Reading a minibinder interface, one variant at a time

How does a small protein grip a surface made of an open β-strand edge, greasy helix faces and scattered charges? Backbone groups need hydrogen-bond partners, nonpolar patches need cover, and charged groups need water or a counter-charge. This is the problem posed by a phospholipase/carboxylesterase/thioesterase domain-containing protein from Pseudomonadota, of which the target may be a single domain.

Target sequence: MIARERERGIPASRIVLAGFSQGGAIALHTGLRGEEPLAGIMALSCYLPLATSFGAEASARARQTPIFMAHGLADPIVPHALALQSKMMLETLGYRIEWREYPMPHSVCMEEVQDIAAWLRRVLP

Starting binder, 85 residues: QEARIIFFFFGYPIRLAAEDNSDFDEFELLYFISAGVYSDLSIEELEEELEELKVLIKKSDKETREYYKIQYYQVKAMLLYLENQ

The predicted pose of the binder on its target:
């Protein structure tokens, strides 16, 4: 996927990977195993399954990629604690996480979209 | 400088292209993020969500109503897709 955008002439520094729930986990898994830093990874209402093996696979250059993570405090599908654990583990590995929480279940809200738009302006100037 | 946002839905990527940060429309973002929110719901769950969104649209102020309308159209699109499988 990233290689296809690179073949089109889009540099890694202009690519953001994004997803919600399962898609968010895929965005993290894909972006954190890449060889080049990306503009960002947007990982919404998700967590890293089996995160204990992840640190050995992450490239040092990919650690420069900014990460946006957001979660609902009342999420009954993906418990908030799992997302928070993923955020904390990534921070221990040296990643810079912009973290947001909202009073919602497994969902998306207006303030979240506004925060995402602002983050995108910072990572894709 | 062209940019790309790659959304993953069930492992299938969808590309959004933008030339600069001014191209990131909040309602377009809401539409694509909502596709992720609603993609795992059954027809019955989507029908329930549709009815809740109808109520929210009627009760909301002008700005908030537009937010719920975007989600309403996403749920309707998902229902149409599932009903035509």
């Amino acid at each position: 996927m990233i290689a296809r955008e690179r073949e089109r002439g889009i540099p890694a520094s202009r690519i953001v990977l994004a997803g919600f729930s399962q898609g968010g986990a895929i965005a993290l898994h894909t972006g954190l195993r890449g060889e080049e830093p990306l503009a960002g990874i947007m990982a919404l209402s998700c967590y890293l399954p089996l995160a204990t093996s992840f640190g050995a696979e992450a490239s040092a250059r990919a650690r420069q990629t900014p990460i946006f993570m957001a979660h609902g405090l009342a999420d009954p599908i993906v418990p908030h604690a799992l997302a928070l654990q993923s955020k904390m583990m990534l921070e221990t590995l040296g990643y810079r996480i912009e973290w947001r929480e909202y009073p919602m279940p497994h969902s998306v809200c207006m303030e979240e979209v506004q925060d995402i738009a602002a983050w995108l302006r910072r990572v894709l100037p | 400088q062209e940019a790309r946002i790659i959304f993953f839905f069930f492992g299938y990527p969808i590309r959004l292209a933008a030339e600069d940060n001014s191209d990131f429309d909040e309602f377009e973002l809401l539409y694509f993020i909502s596709a992720g929110v609603y993609s795992d719901l059954s027809i019955e769950e989507l029908e329930e969500e549709l009815e809740e969104l109808k109520v929210l649209i009627k009760k909301s102020d002008k700005e908030t109503r537009e937010y719920y309308k975007i989600q309403y159209y996403q749920v309707k699109a998902m229902l149409l897709y599932l009903e035509n499988q």

All structures here are models, and every verdict on binding is a prediction drawn from the modelled interface, not a measurement.

The binder's first strand pairs with the target strand around V16 and A18, while its first helix lies against the target helix bearing V113 and L120. Substitutions always refer to the binder. Each variant is built on and compared with the reference, the best design so far, initially the starting binder.

Does F7L/P13F/N21Y damage the interface? In the binder's strands, F7 rests on target A18 and P13 on target M1, while loop residue N21 has no steady partner. Yes, binding likely suffers badly. The model cannot place this variant with confidence, so there are no new contacts to read, and no one substitution can be blamed.

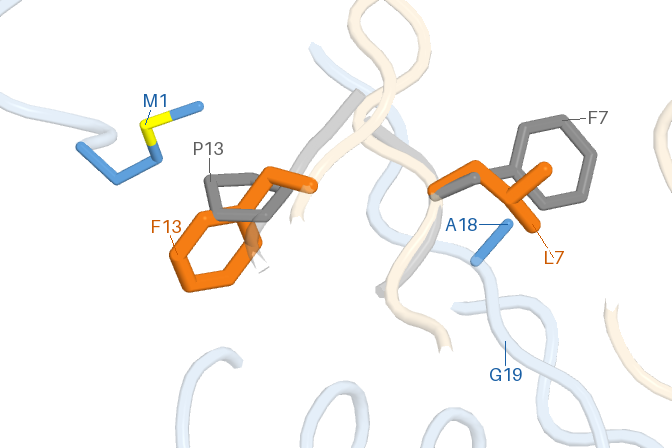
F7L and P13F near target M1, A18 and G19, with old side chains gray, new ones orange and target residues blue. The close-ups each come from a single predicted structure, whose polar contacts are dashed; some don't hold up in repeat predictions, and the text doesn't count them.

How does I5V/F24D/E63L affect recognition of the target? Strand residue I5 touches target V16 and L120, loop residue F24 covers target L120 and L124, and E63 in the third helix makes no steady contact. Predicted recognition suffers greatly, and no reliable pose emerges. Shrinking one nonpolar side chain and charging another may strip the cover from target L120, though the substitutions are not separated.

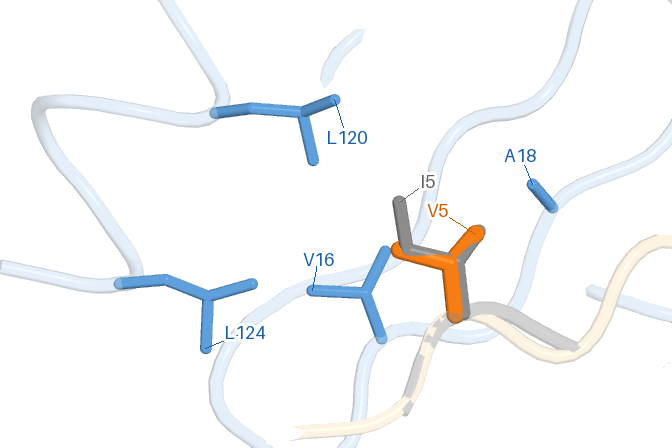
I5V beside target V16, A18, L120 and L124.

Is binding increased, decreased or unchanged by A3I/I6T/E19Q? On the first strand, A3 touches target R14 and L124, and I6 packs against target M1, I15 and L17 while its backbone pairs with V16 and A18. Loop residue E19 has no steady partner. Decreased, the model predicts. Binder I3 keeps alanine's partners and Q19 finds none. T6 preserves the backbone pairing but packs only against target L17. Binder N21 gains hydrogen bonds to the backbone of target R121 and L124, while Q1 loses its bond to target R14. Thinner packing at position 6 may contribute, but it is not isolated.

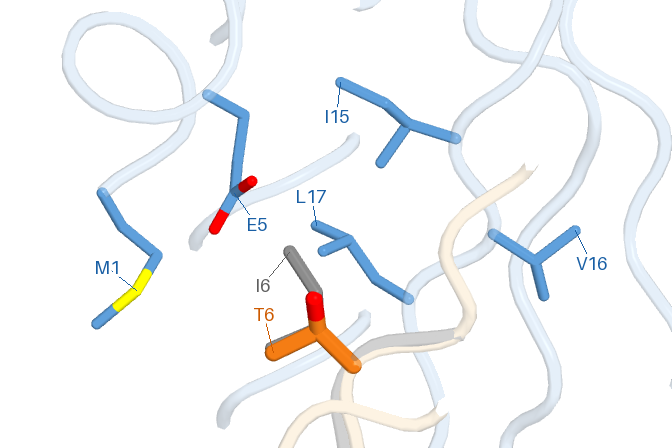
I6T with target M1, E5, I15, V16 and L17.

Does binding get worse or better with A3G alone, which removes the methyl group lying against target R14 and L124? Worse, most likely. Glycine only grazes R14 and leaves L124, and a new contact between binder F8 and target M1 does not compensate. Glycine probably costs both packing and strand rigidity.

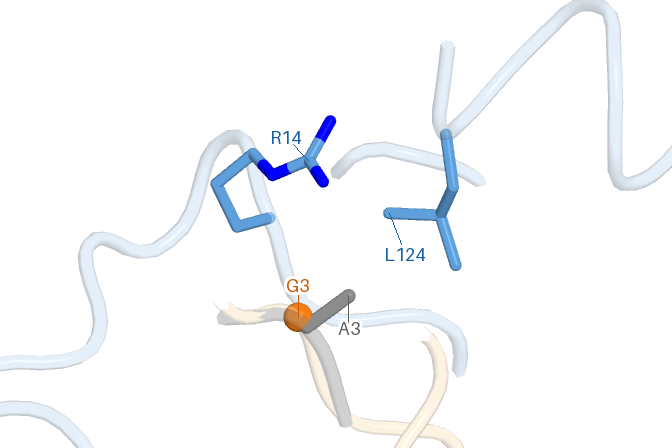
A3G next to target R14 and L124.

Is A3L/F10Y/L30K harmful to binding? A3 again meets target R14 and L124, loop residue F10 brushes target Q22, and L30 in the first helix sits on target V113. It is; predicted binding suffers severely, with no trustworthy pose. A charged lysine against nonpolar valine is a plausible cause, but so is crowding at position 3.

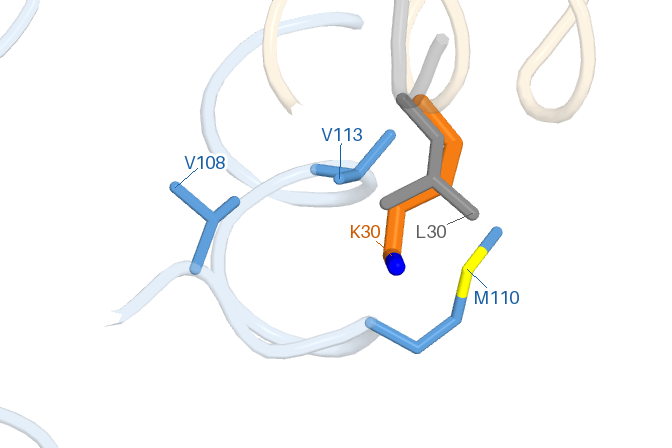
L30K near target V108, M110 and V113.

Would F8I damage the interface? Binder F8, on the first strand, lies among target L17, G23, I26, A27 and T30, with its backbone bonded to A18. No, binding likely holds. Isoleucine keeps the backbone bond and the contacts with G23, I26 and A27, trading L17 and T30 for M1. This pocket apparently does not require an aromatic ring.

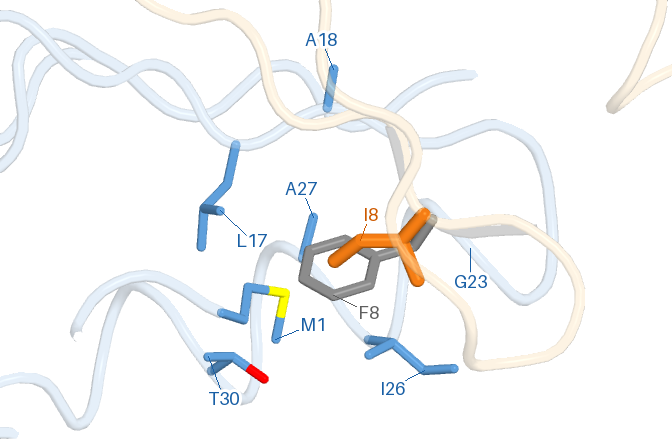
F8I among target M1, L17, A18, G23, I26, A27 and T30.

What does Q1S/F8E/P13V do to recognition? The backbone of terminal Q1 bonds to target R14, F8 fills the pocket just described, and P13 touches target M1. Recognition is predicted to suffer, and the pose shifts. Binder S1 has no steady partner, and E8 sits outside the pocket near the like-charged target E5. Binder V13 meets target I26, Y12 meets Q22, and I14 now pairs with A18, while binder A3 and R4 lose packing. A carboxylate is costly to bury, so F8E may drive the rearrangement, although it is not tested alone.

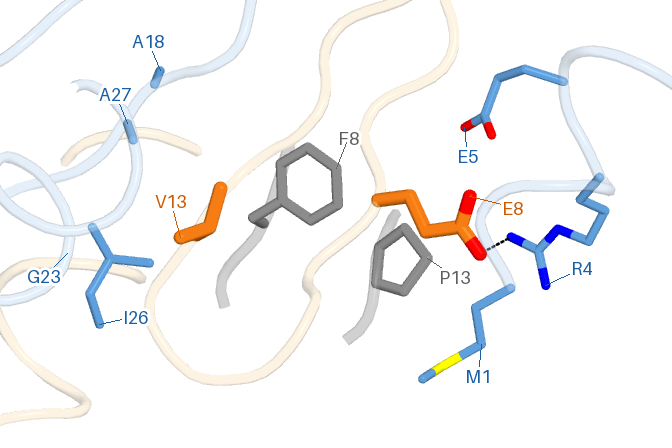
F8E and P13V, with the old binder laid onto the new pose, near target M1, R4, E5, A18, G23, I26 and A27.

Does F7L alone, replacing the ring that rests on target A18, increase binding, decrease it or leave it unchanged? The prediction is a large decrease. Leucine still touches A18, so the contacts do not explain it. Perhaps the broad ring fills space or braces the binder's strand in a way leucine cannot. This substitution could by itself account for the loss with F7L/P13F/N21Y.

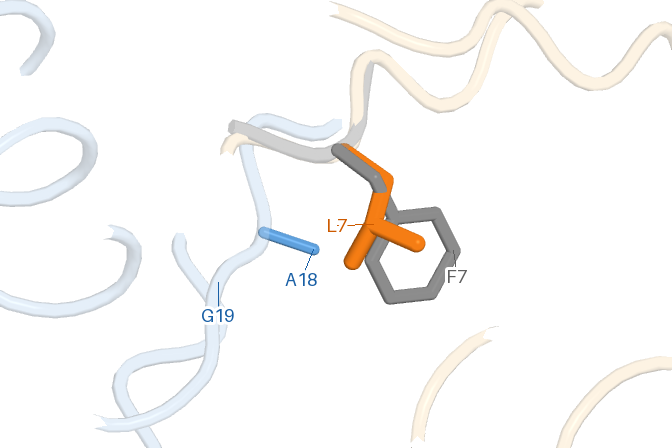
F7L over target A18 and G19.

Is binding worse or better with E63S, at a third-helix position with no steady target contact? Most likely neither. Serine also stays clear of the target, and a new hydrogen bond from binder N21 to the backbone of target R121 brings no evident benefit. The position seems to lie outside the working interface.

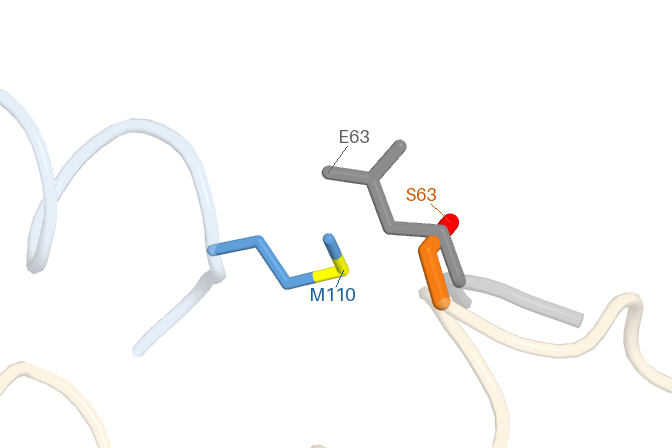
E63S shown with target M110.

Does F8T damage binding, given that the ring it replaces spans target L17, G23, I26, A27 and T30? It does not; predicted binding is stable. Threonine packs only against G23 and I26, but keeps the strand pairing and hydrogen-bonds to the backbone of target A18 and G23. A satisfied hydroxyl may offset the lost nonpolar surface.

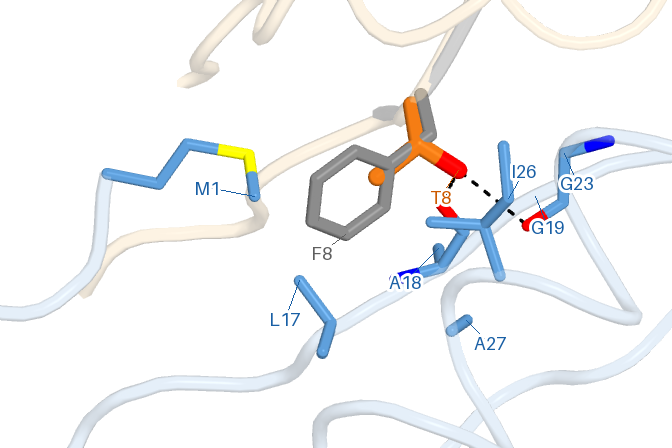
F8T with target M1, L17, A18, G19, G23, I26 and A27.

Is the interface harmed by F10P, in the loop after the first strand, where phenylalanine only skims target Q22? No, binding likely benefits. Proline settles against Q22. Its ring restricts the backbone and may hold the loop in a shape that suits the target, whereas the larger phenylalanine makes little contact. F10P is carried forward as the new reference.

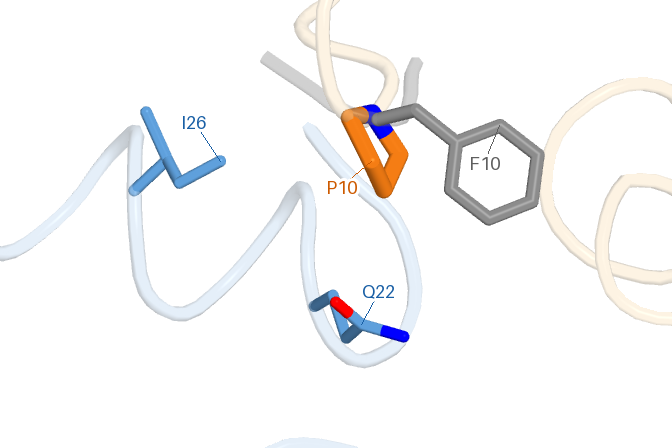
F10P beside target Q22 and I26.

How is recognition affected by I6T/F8M/N21A? I6 and F8 have their earlier partners, and in this reference N21 bonds to the backbone of target L124 and touches L124 and P125. Modelled recognition looks essentially the same. Binder T6 again packs only against target L17, M8 touches target G23, I26 and A27, and A21 nestles against target L120, R121 and L124. Binder A3 and R4 lose some packing, and E26 moves from target Q114 to A117. Gains and losses may cancel, and the reference stays.

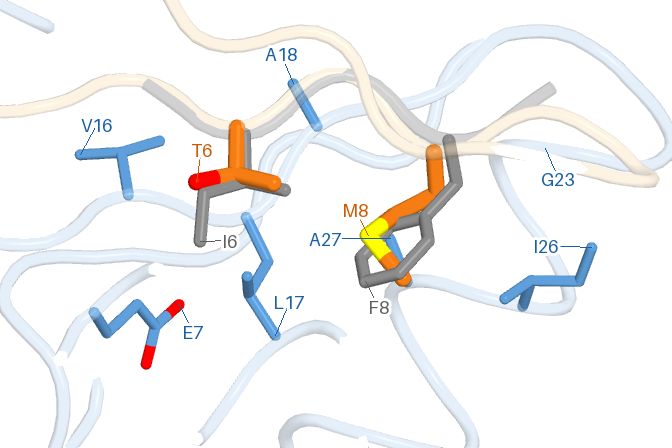
F8M and I6T with target E7, V16, L17, A18, G23, I26 and A27.

Should F8M/P13V/N21A be classed as increasing, decreasing or not changing binding? F8 occupies its pocket, N21 holds target L124 and P125, and P13 in the second strand now lacks a steady partner. Predicted binding is increased. Binder M8 reaches target M1, L17, I26, A27 and T30, V13 touches target M1, and A21 again meets target L120, R121 and L124. Flexible methionine and strand-favoring valine may complete a nonpolar cluster with I6 around target M1. This variant differs from the previous one in both keeping I6 and gaining V13, so the credit cannot be assigned. All three substitutions enter the reference.

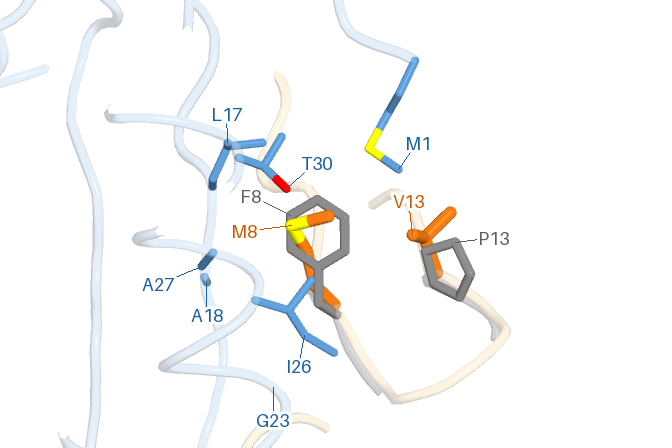
F8M and P13V among target M1, L17, A18, G23, I26, A27 and T30.

Does binding get worse or better with F7L/D20Q/V37F? F7 lies on target A18, loop residue D20 grazes target R14, and V37 in the first helix fits against target F20, S107 and V108. Much worse, most likely. Binder L7 and Q20 keep the same partners, while F37 retains target F20 but exchanges S107 and V108 for H106. Binder E26 also loses target Q114. Since F7L alone gives a large predicted loss, this result says little about the other substitutions.

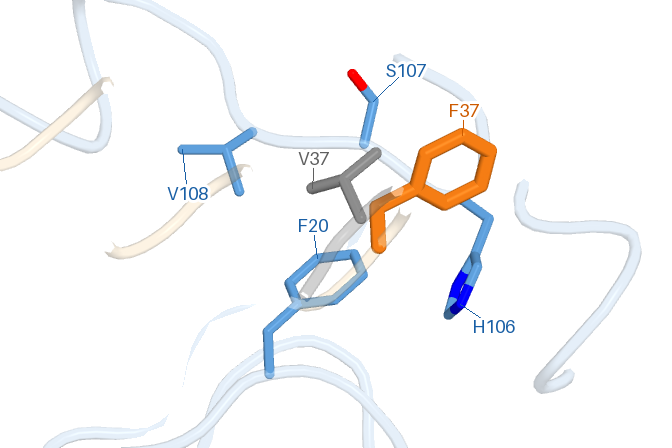
V37F against target F20, H106, S107 and V108.

Does Y67F, removing the hydroxyl from a third-helix ring that packs against target M110, damage binding? It does not; binding is expected to stay level. Phenylalanine keeps M110 and adds target C109. The ring probably supplies the useful contact, with little help from the hydroxyl. The reference keeps tyrosine.

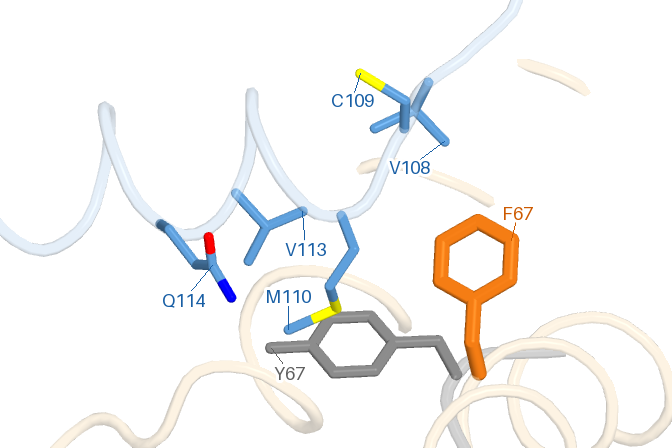
Y67F near target V108, C109, M110, V113 and Q114.

Would E26M hurt the interface, where this first-helix glutamate lies along target V113 and Q114? Yes, binding likely suffers. Methionine keeps both partners and adds target A117, so lost contact is not the explanation. Glutamate may suit a partly exposed rim, where its methylene groups can pack while its charged tip stays in water.

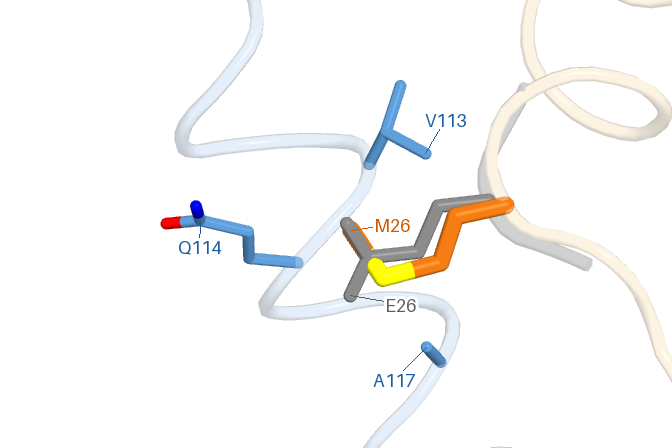
E26M along target V113, Q114 and A117.

What is the effect of A21M/F24Y/E26D on recognition? Loop residues A21 and F24 share target L120 and L124, A21 also touches target R121, and E26 lies along target V113 and Q114. Predicted recognition suffers greatly. Binder M21 loses target L124, Y24 has no steady contact, and D26 touches target M110 in place of glutamate's partners. Extra bulk and a hydroxyl may unseat the loop from the leucines, but the shorter acid could contribute too.

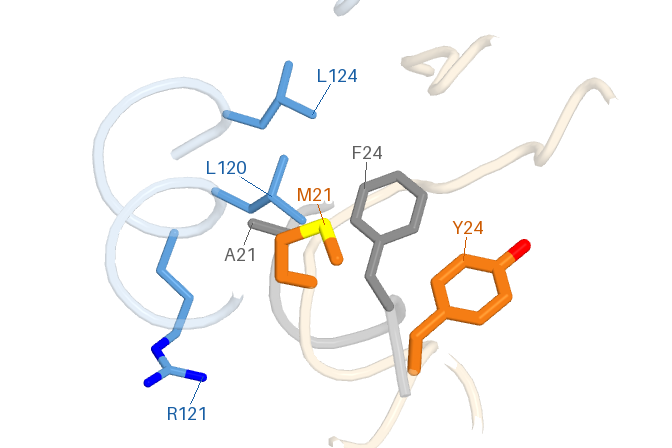
A21M and F24Y with target L120, R121 and L124.

The best design overall carries F8M/F10P/P13V/N21A. It is predicted to bind far better than the starting binder, with a confidently modelled interface.

Final binder: QEARIIFMFPGYVIRLAAEDASDFDEFELLYFISAGVYSDLSIEELEEELEELKVLIKKSDKETREYYKIQYYQVKAMLLYLENQ

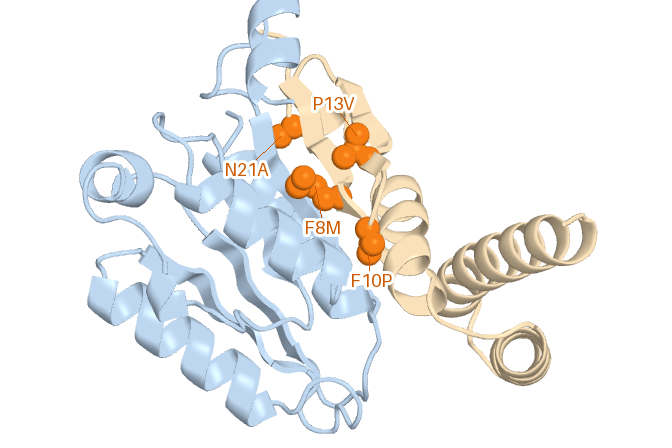
The whole final complex, with the target pale blue, the binder pale orange and side chains that differ from the start as orange spheres.

What, then, does this target want? The predictions favor a binder strand whose backbone at positions 4, 6 and 8 pairs with target R14, V16 and A18, with binder R4 and R15 forming salt bridges to target E5. Position 7 favors phenylalanine over leucine, and position 3 alanine over glycine. Position 8 accepts several uncharged side chains, and the best model combines methionine there with I6 and V13 around target M1. Proline at 10 suits the surface at target Q22 and I26.

Along the target's last helix, the favored design covers L120 and L124 with nonpolar I5, A21 and F24, and keeps glutamate rather than methionine at 26. Binder L29, L30, I33, V37 and a ring at 67 extend the nonpolar face, though only 67 is varied alone. On evidence from combined substitutions, the predictions also discourage charge at 8, 24 or 30, and enlarging 21 and 24 together. Extra contacts alone are no guarantee of better predicted binding.